Binder substitutions against a sigma-70 region 2 protein

A tyrosine at the end of a helix, followed directly by a phenylalanine in a loop, gives this largely helical site an aromatic edge. The target is an RNA polymerase sigma-70 region 2 domain-containing protein from Planctomycetia, and the binder is a 74-residue minibinder.

Target sequence: MKITQQNEEFIRLYAKEESRLRRYVSSLMAVSADVDDVMQETAIALMRKFDQYDSAHPFFNWACRFALYEVLQHRKRSKTQQRHFSDEVVEAIAVEYQQNTRQIEENKQALATCMGKLNEQDRRLVELRYFSEETVENLAKRIEEPVARLYRNLARIRYVLASCVRKASSSEGNV

Starting binder: MSRSFKLFIFLQVLANEIDSSEDGPGSKEAKSLASELIARAEKAERSSGGDDDDEFDFQDVQMDLLILFELLRR

A model of the two together, with the target as the first chain:
Amino acid sequence: MKITQQNEEFIRLYAKEESRLRRYVSSLMAVSADVDDVMQETAIALMRKFDQYDSAHPFFNWACRFALYEVLQHRKRSKTQQRHFSDEVVEAIAVEYQQNTRQIEENKQALATCMGKLNEQDRRLVELRYFSEETVENLAKRIEEPVARLYRNLARIRYVLASCVRKASSSEGNV
Amino acid sequence: MSRSFKLFIFLQVLANEIDSSEDGPGSKEAKSLASELIARAEKAERSSGGDDDDEFDFQDVQMDLLILFELLRR
Repeated sequence: MKITQQNEEFIRLYAKEESRLRRYVSSLMAVSADVDDVMQETAIALMRKFDQYDSAHPFFNWACRFALYEVLQHRKRSKTQQRHFSDEVVEAIAVEYQQNTRQIEENKQALATCMGKLNEQDRRLVELRYFSEETVENLAKRIEEPVARLYRNLARIRYVLASCVRKASSSEGNV
Repeated sequence: MSRSFKLFIFLQVLANEIDSSEDGPGSKEAKSLASELIARAEKAERSSGGDDDDEFDFQDVQMDLLILFELLRR
């Protein structure tokens, strides 16, 4: 009973994150054909250790630690003839990936504030562009605006938001 | 590591964050756009070795994906 619940929870979390984890592994490997083998070994390791997973932390971040280990172990087994990143390069990519995860959290917070600074018309235009099922062309027809003008307004809004986010990041830290 | 390569890794991380978000209006478009831009970024990096390339603007894609993620959160 308890083991069945734990297995079901693992399967659900892994199924949700598998594509994401596969992209991470692919970014660390020179040979795409080996990605399936590494993913298989990673899934087995995650399943065995799932009782150690702390749900206060994102499953993806926990899983990436196992995936990195399996990539490094796979590289030892296949070092005989492969053109390769060095282990230092692989580890640097993994570190860069983790730093970008942190940067995304900071940028999401800054963006939320910057979105609040948009005037009502611009905020609504952004919502229509990104939440609508219609194309920009159909949106332009519906609001009776030239398509080119709509694209220019969206580009202007993106620039304003990017400048705002950069300012927030600069005042808190660095680049 | 080159600046272009760091930006490419950042874009992959951002696209993964959108893929992991709940489905909603625009999520299909965002996931499709992220996949296309990742493919173009991989091609551009392979061709030019990470030089500055005006043909592909990572910052515009980055901003589009961040906006979409914020709207999906809401």

All structures and outcomes here are computed predictions, untested by experiment. Each design makes substitutions in the template, the best binder so far, and is compared with it. The starting binder has no reliable placement on the target.

Changing Val13 to Ser, Pro25 to Gly, Gln62 to Arg and Glu70 to Ser is predicted to be unfavorable for binding. The substitutions span helix 1, the following loop and helix 4. Neither version settles convincingly on the target, so contacts cannot explain the result.

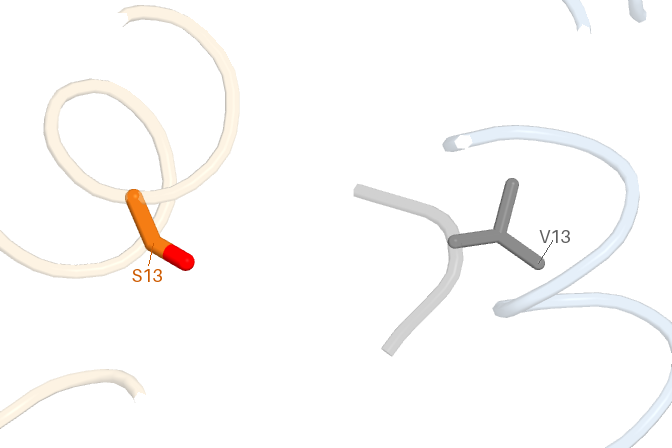
Val13 to Ser, with the old side chain in gray overlaid on the new in orange; target residues, blue in other close-ups, are too distant to appear. These views use one predicted model apiece and draw its polar contacts as dashes; the text follows the consensus of the predictions, so the two can differ.

Predicted binding with Leu14 to Lys, Glu17 to Arg and Asp64 to Glu worsens. Helix 1 gains positive charge and an acid on helix 4 grows longer, but the placement remains too uncertain to show a cause. The starting binder stays the template.

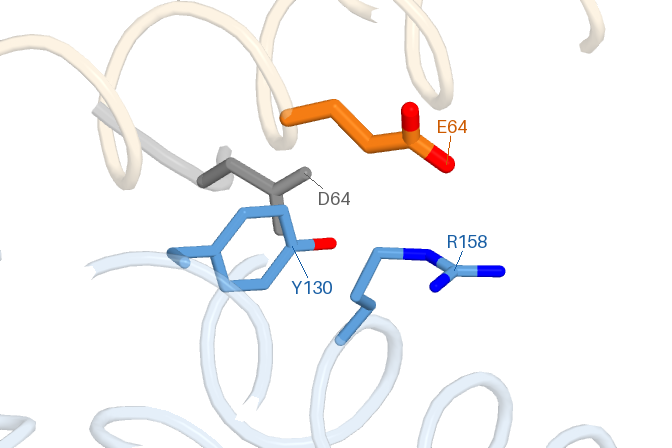
Asp64 to Glu, with target Tyr130 and Arg158.

Changing Val13 to Gly, Asp19 to Lys and Glu29 to Asn yields a binder predicted to be tighter, and it now has a defined placement. Gly13 on helix 1 just brushes target Arg23, Ser26 and Ser27, while Lys19 makes no lasting contact. Asn29 on helix 2 rests against target Phe131. Removing the valine side chain may let helix 1 approach more closely, though no substitution is tested alone. All three enter the template.

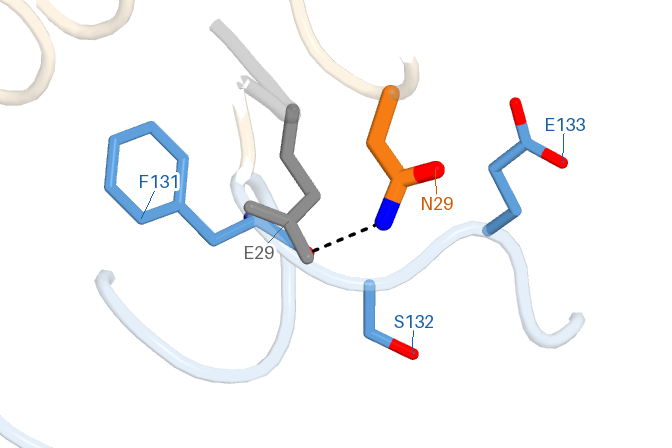
Glu29 to Asn, with target Phe131, Ser132 and Glu133.

According to the structural model, changing Met1 to Gln, Gly13 to Tyr and Ser32 to Gln decreases binding. Tyr13 reaches target Tyr97 and Ile104, but binder Phe10 loses its packing against that same Tyr97, and binder Asn16 loses a hydrogen bond to the backbone of target Met29. The new ring may be displacing useful contacts. Gln1 also gives up the methionine's contact with target Ile93, while position 32 stays out of the interface.

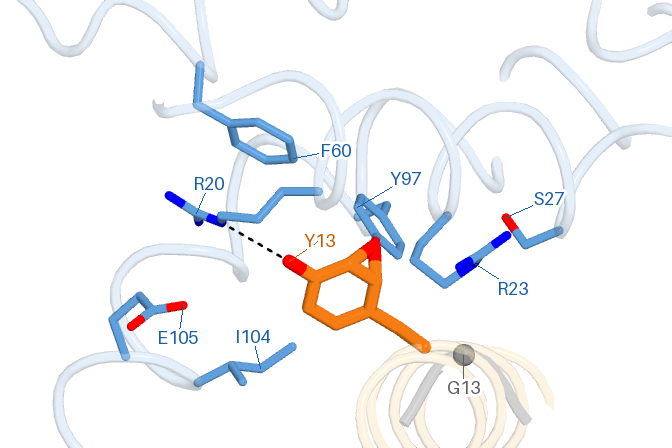
Gly13 to Tyr, with target residues including Arg23, Ser27, Tyr97 and Ile104.

The combination of Gly13 to Gln, Lys28 to Glu, Asp64 to Ser and Ile67 to Leu is predicted to be strongly unfavorable, leaving no dependable placement. In the template, Asp64 hydrogen bonds to target Tyr130 and forms a salt bridge with target Arg158, while Ile67 lies against target Leu111, Tyr130 and Leu161. Serine cannot supply that charge, and glutamine may crowd position 13. Binder Lys28 has no steady contact to lose.

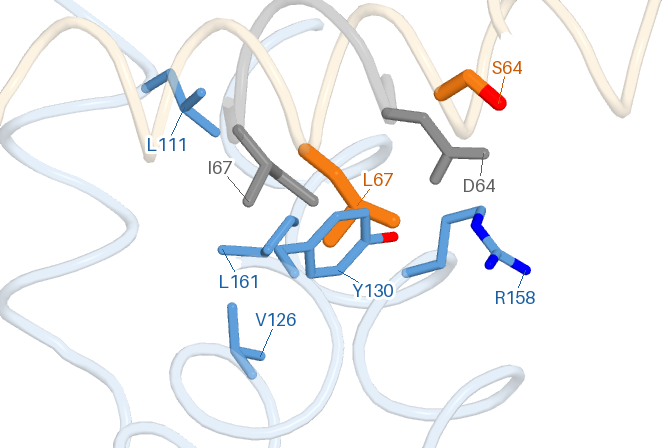
Ile67 to Leu and Asp64 to Ser, overlaid on the template's pose with target Leu111, Val126, Tyr130, Arg158 and Leu161.

Modelled binding with Lys6 to Arg, Ile9 to Val and Glu17 to Arg worsens sharply, and the placement becomes uncertain. All three sit on helix 1, where the template pairs Lys6 with target Glu96, Ile9 with target Phe85 and Ile93, and Glu17 with target Arg23. Reversing the charge opposite that arginine is a plausible cause, although the two milder substitutions may contribute.

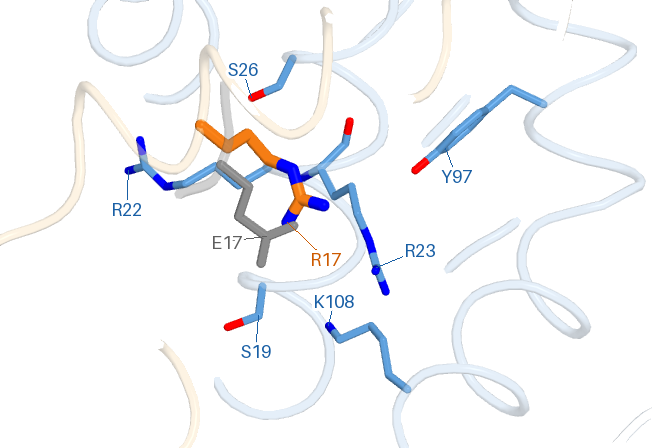
Glu17 to Arg, overlaid on the template's pose with target residues including Arg22, Arg23, Tyr97 and Lys108.

Changing Phe5 to Glu, Asn16 to Met and Leu71 to Ala yields a binder expected to be much looser, with no clear docking position. The template's Phe5 covers target Phe85 and Ile93, and its Asn16 hydrogen bonds to the backbone of target Ser26 and Met29. Its Leu71 touches target Met115, Glu127, Tyr130 and Phe131. Contacts on helices 1 and 4 are disturbed together, so the loss cannot be assigned to one position.

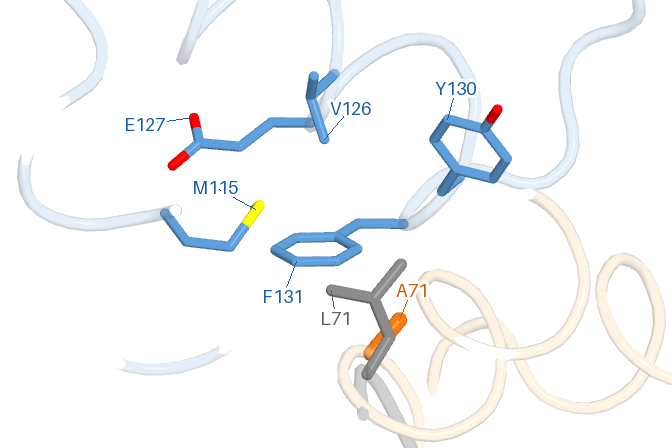
Leu71 to Ala, with target Met115, Val126, Glu127, Tyr130 and Phe131.

In the model, changing Asn16 to Gln, Asp60 to Glu and Phe69 to Met leaves binding about the same. Gln16 still touches target Ser26 but loses the hydrogen bonds to the target backbone. On helix 4, the longer Glu60 forms a salt bridge with target Arg158, which the aspartate only grazes. Met69 keeps the contact with target Lys108, and binder Leu71 loses touch with target Glu127. Gains and losses may cancel, and the template is unchanged.

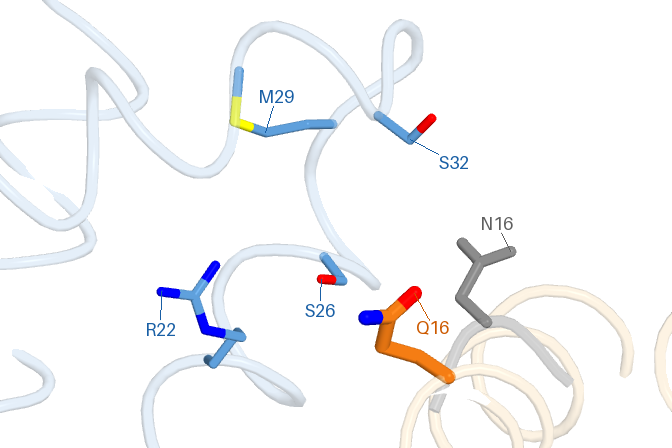
Asn16 to Gln, with target Arg22, Ser26, Met29 and Ser32.

The set Met1 to Phe, Ile9 to Val, Gln12 to Ser and Asn16 to Phe is computed to be highly unfavorable for binding, and the design cannot be placed reliably. In the template, Met1 and Ile9 both touch target Ile93, while Gln12 only skims the surface. Valine shortens a packing side chain, and phenylalanine cannot reproduce the side-chain hydrogen bonds of Asn16. Either could loosen helix 1.

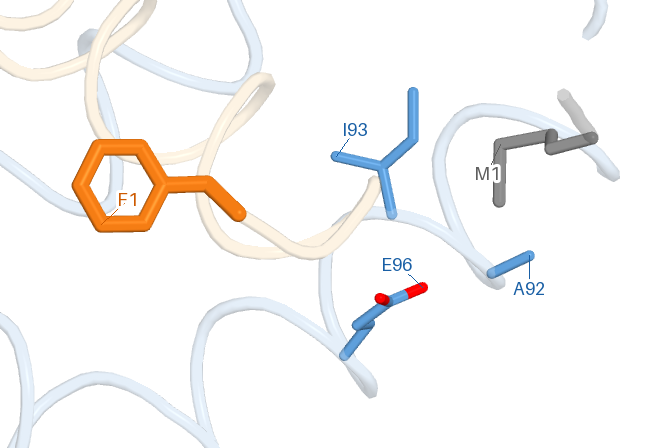
Met1 to Phe, overlaid on the template's pose with target Ala92, Ile93 and Glu96.

Predicted binding with Asp64 to Glu alone improves. Glutamate keeps the hydrogen bond and packing with target Tyr130 and the salt bridge with target Arg158. It now also packs against that arginine, as does binder Ile67, although binder Leu72 loses contact with target Phe131. The extra methylene seems to add packing without sacrificing the polar contacts. The earlier loss with this substitution therefore probably reflects its companions or that earlier template. Glu64 is carried forward.

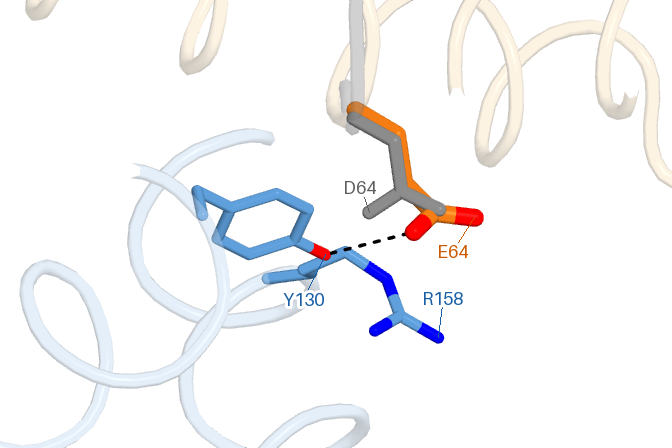
Asp64 to Glu, beside target Tyr130 and Arg158.

Applying Ser4 to Gln, Phe5 to Glu, Gln12 to Arg and Asp51 to Ser yields a binder predicted to be looser. Of the original four residues, only Phe5 makes steady contact, against target Phe85, Val89 and Ile93, and none of the replacements does. A carboxylate suits that nonpolar patch poorly, which is the likeliest explanation. Binder Leu71 also slips away from target Met115.

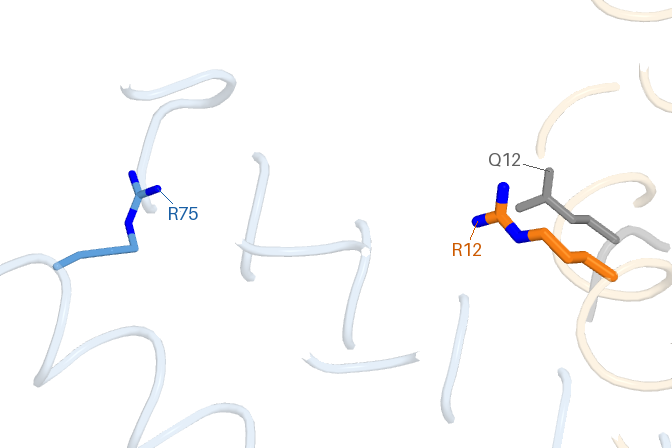
Gln12 to Arg, with target Arg75.

According to the model, changing Asn29 to Leu, Leu33 to Phe, Leu68 to Ala and Leu71 to Gln greatly decreases binding and leaves the placement unresolved. All three of these leucines touch target Tyr130 in the template, so the ring's surroundings change in size and polarity at once. Leucine at position 29 also lacks the amide with which asparagine bonds to the backbone of target Tyr130 and Ser132. Both effects may matter.

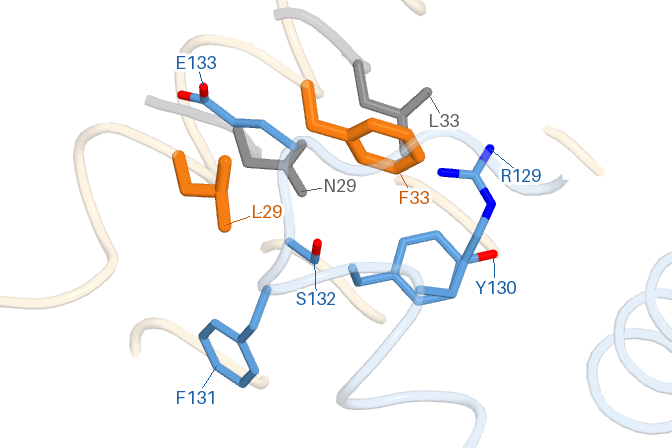
Asn29 to Leu and Leu33 to Phe, with target Arg129 through Glu133.

Changing Phe10 to Arg, Gly26 to Asp, Met63 to Ile and Leu71 to Ala is predicted to be favorable for binding, and the binder shifts on the target. Where Phe10 lies against target Asn100 and Ile104, Arg10 hydrogen bonds to that asparagine and forms a salt bridge with target Glu96, plausibly a better match for a polar surface. Ile63 trades target Leu111 for Val165 while keeping Arg158, Leu161 and Ala162. Asp26, in a loop, meets target Phe131 but sits near the like charge of target Glu133. Ala71 retains only the contact with target Phe131.

Helix 1 also gains packing, with Ile9 on target Glu96, Gln12 on target Phe85 and Glu17 on target Ser27, while binder Asn29 loses its bond to the backbone of target Tyr130. All four substitutions enter the template, though they need not all be helping.

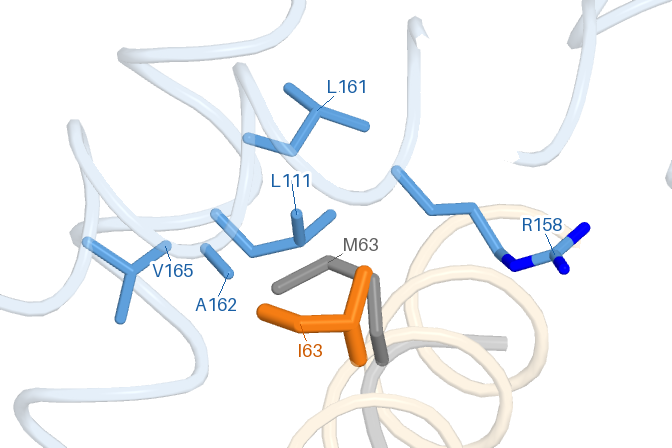
Met63 to Ile, with target Leu111, Arg158, Leu161, Ala162 and Val165.

Computed binding with Gly13 to Gln, Asn29 to Lys, Leu66 to Trp and Arg74 to Phe worsens greatly, and no trustworthy placement remains. The template's Asn29 bonds to the target loop at Ser132 and Glu133, its Leu66 fits against target Asn107, Lys108 and Leu111, and its Arg74 forms a salt bridge with target Glu127. Added bulk at positions 13 and 66 may compound the removal of the amide and the salt bridge.

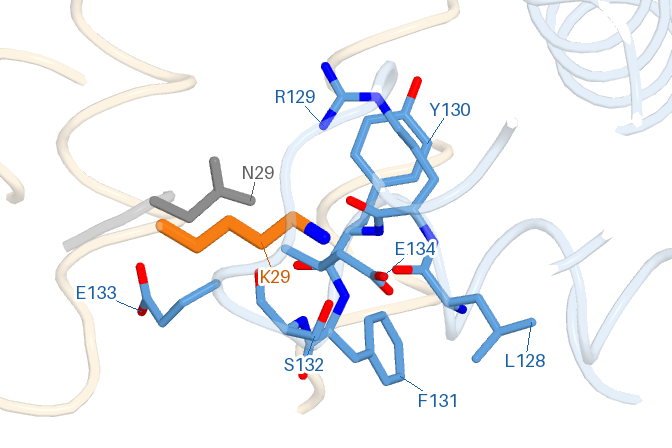
Asn29 to Lys, overlaid on the template's pose with target Leu128 through Glu134.

Changing Lys6 to Ile, Glu17 to Gly, Ser21 to Asp and Ala71 to Arg yields a binder predicted to be far looser, in a shifted position. Glycine loses all the contacts of Glu17, including a hydrogen bond to target Tyr97 and a salt bridge with target Lys108. Binder Ile9 leaves target Ile93 and Glu96, and Gln12 leaves target Phe85, suggesting that helix 1 loses its grip. Positions 6 and 21 make little contact either way. Arg71 adds a hydrogen bond to the backbone of target Tyr130, apparently too little to compensate.

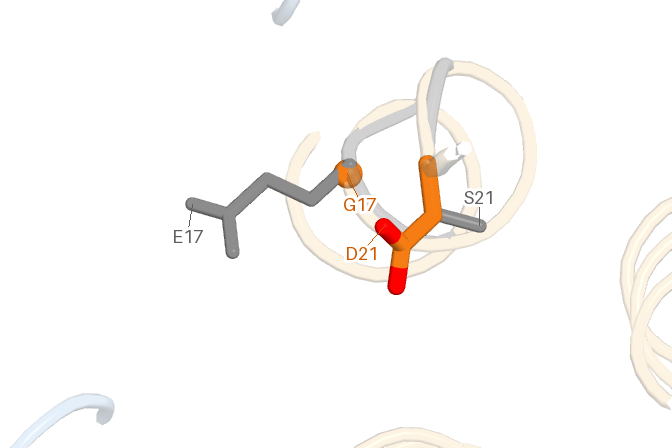
Glu17 to Gly and Ser21 to Asp, with the old binder overlaid on the new pose and no target residue near enough to draw.

The best design is predicted to bind far better than the start, with a confidently modelled interface. It carries Phe10 to Arg, Val13 to Gly, Asp19 to Lys, Gly26 to Asp, Glu29 to Asn, Met63 to Ile, Asp64 to Glu and Leu71 to Ala.

Its sequence: MSRSFKLFIRLQGLANEIKSSEDGPDSKNAKSLASELIARAEKAERSSGGDDDDEFDFQDVQIELLILFEALRR

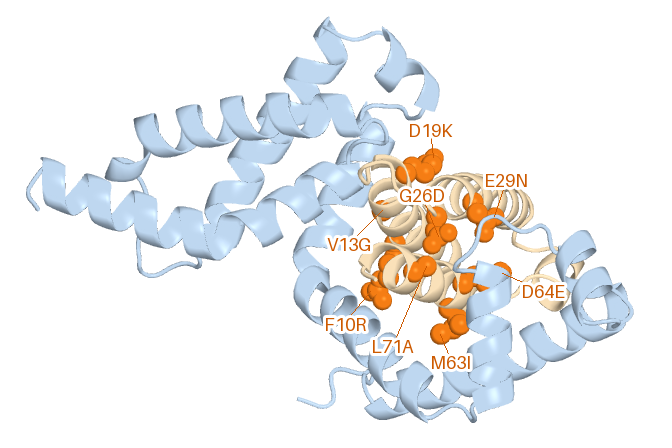
The whole final complex, with the target in pale blue, the binder in pale orange and the side chains that differ from the start as orange spheres.

The predictions favor a binder that surrounds target Tyr130 with aliphatic side chains, here Leu33, Ile67 and Leu68, and reaches both that tyrosine and target Arg158 with Glu64. Only this glutamate is supported by an isolated substitution, and the other preferences are inferred from groups. Binder Ile63 and Leu66 extend the nonpolar face of helix 4 across target Leu161, Val165 and Leu111. At its ends, binder Asp60 and Arg74 pair with target Arg158 and Glu127, while binder Asn29 offers a small amide to the target's loop backbone.

On helix 1, the predictions favor nonpolar residues at positions 5 and 9, arginine at 10 facing target Glu96 and Asn100, glycine at 13, an amide at 16, and glutamate at 17 facing target Tyr97 and Lys108. They argue against an acid at 5, bulk at 13, nonpolar residues at 16, and removing the acid at 17 or 64. Position 71 can be as small as alanine in the final setting. A new contact is best weighed against what it costs elsewhere, since several designs gain one without any predicted gain in binding.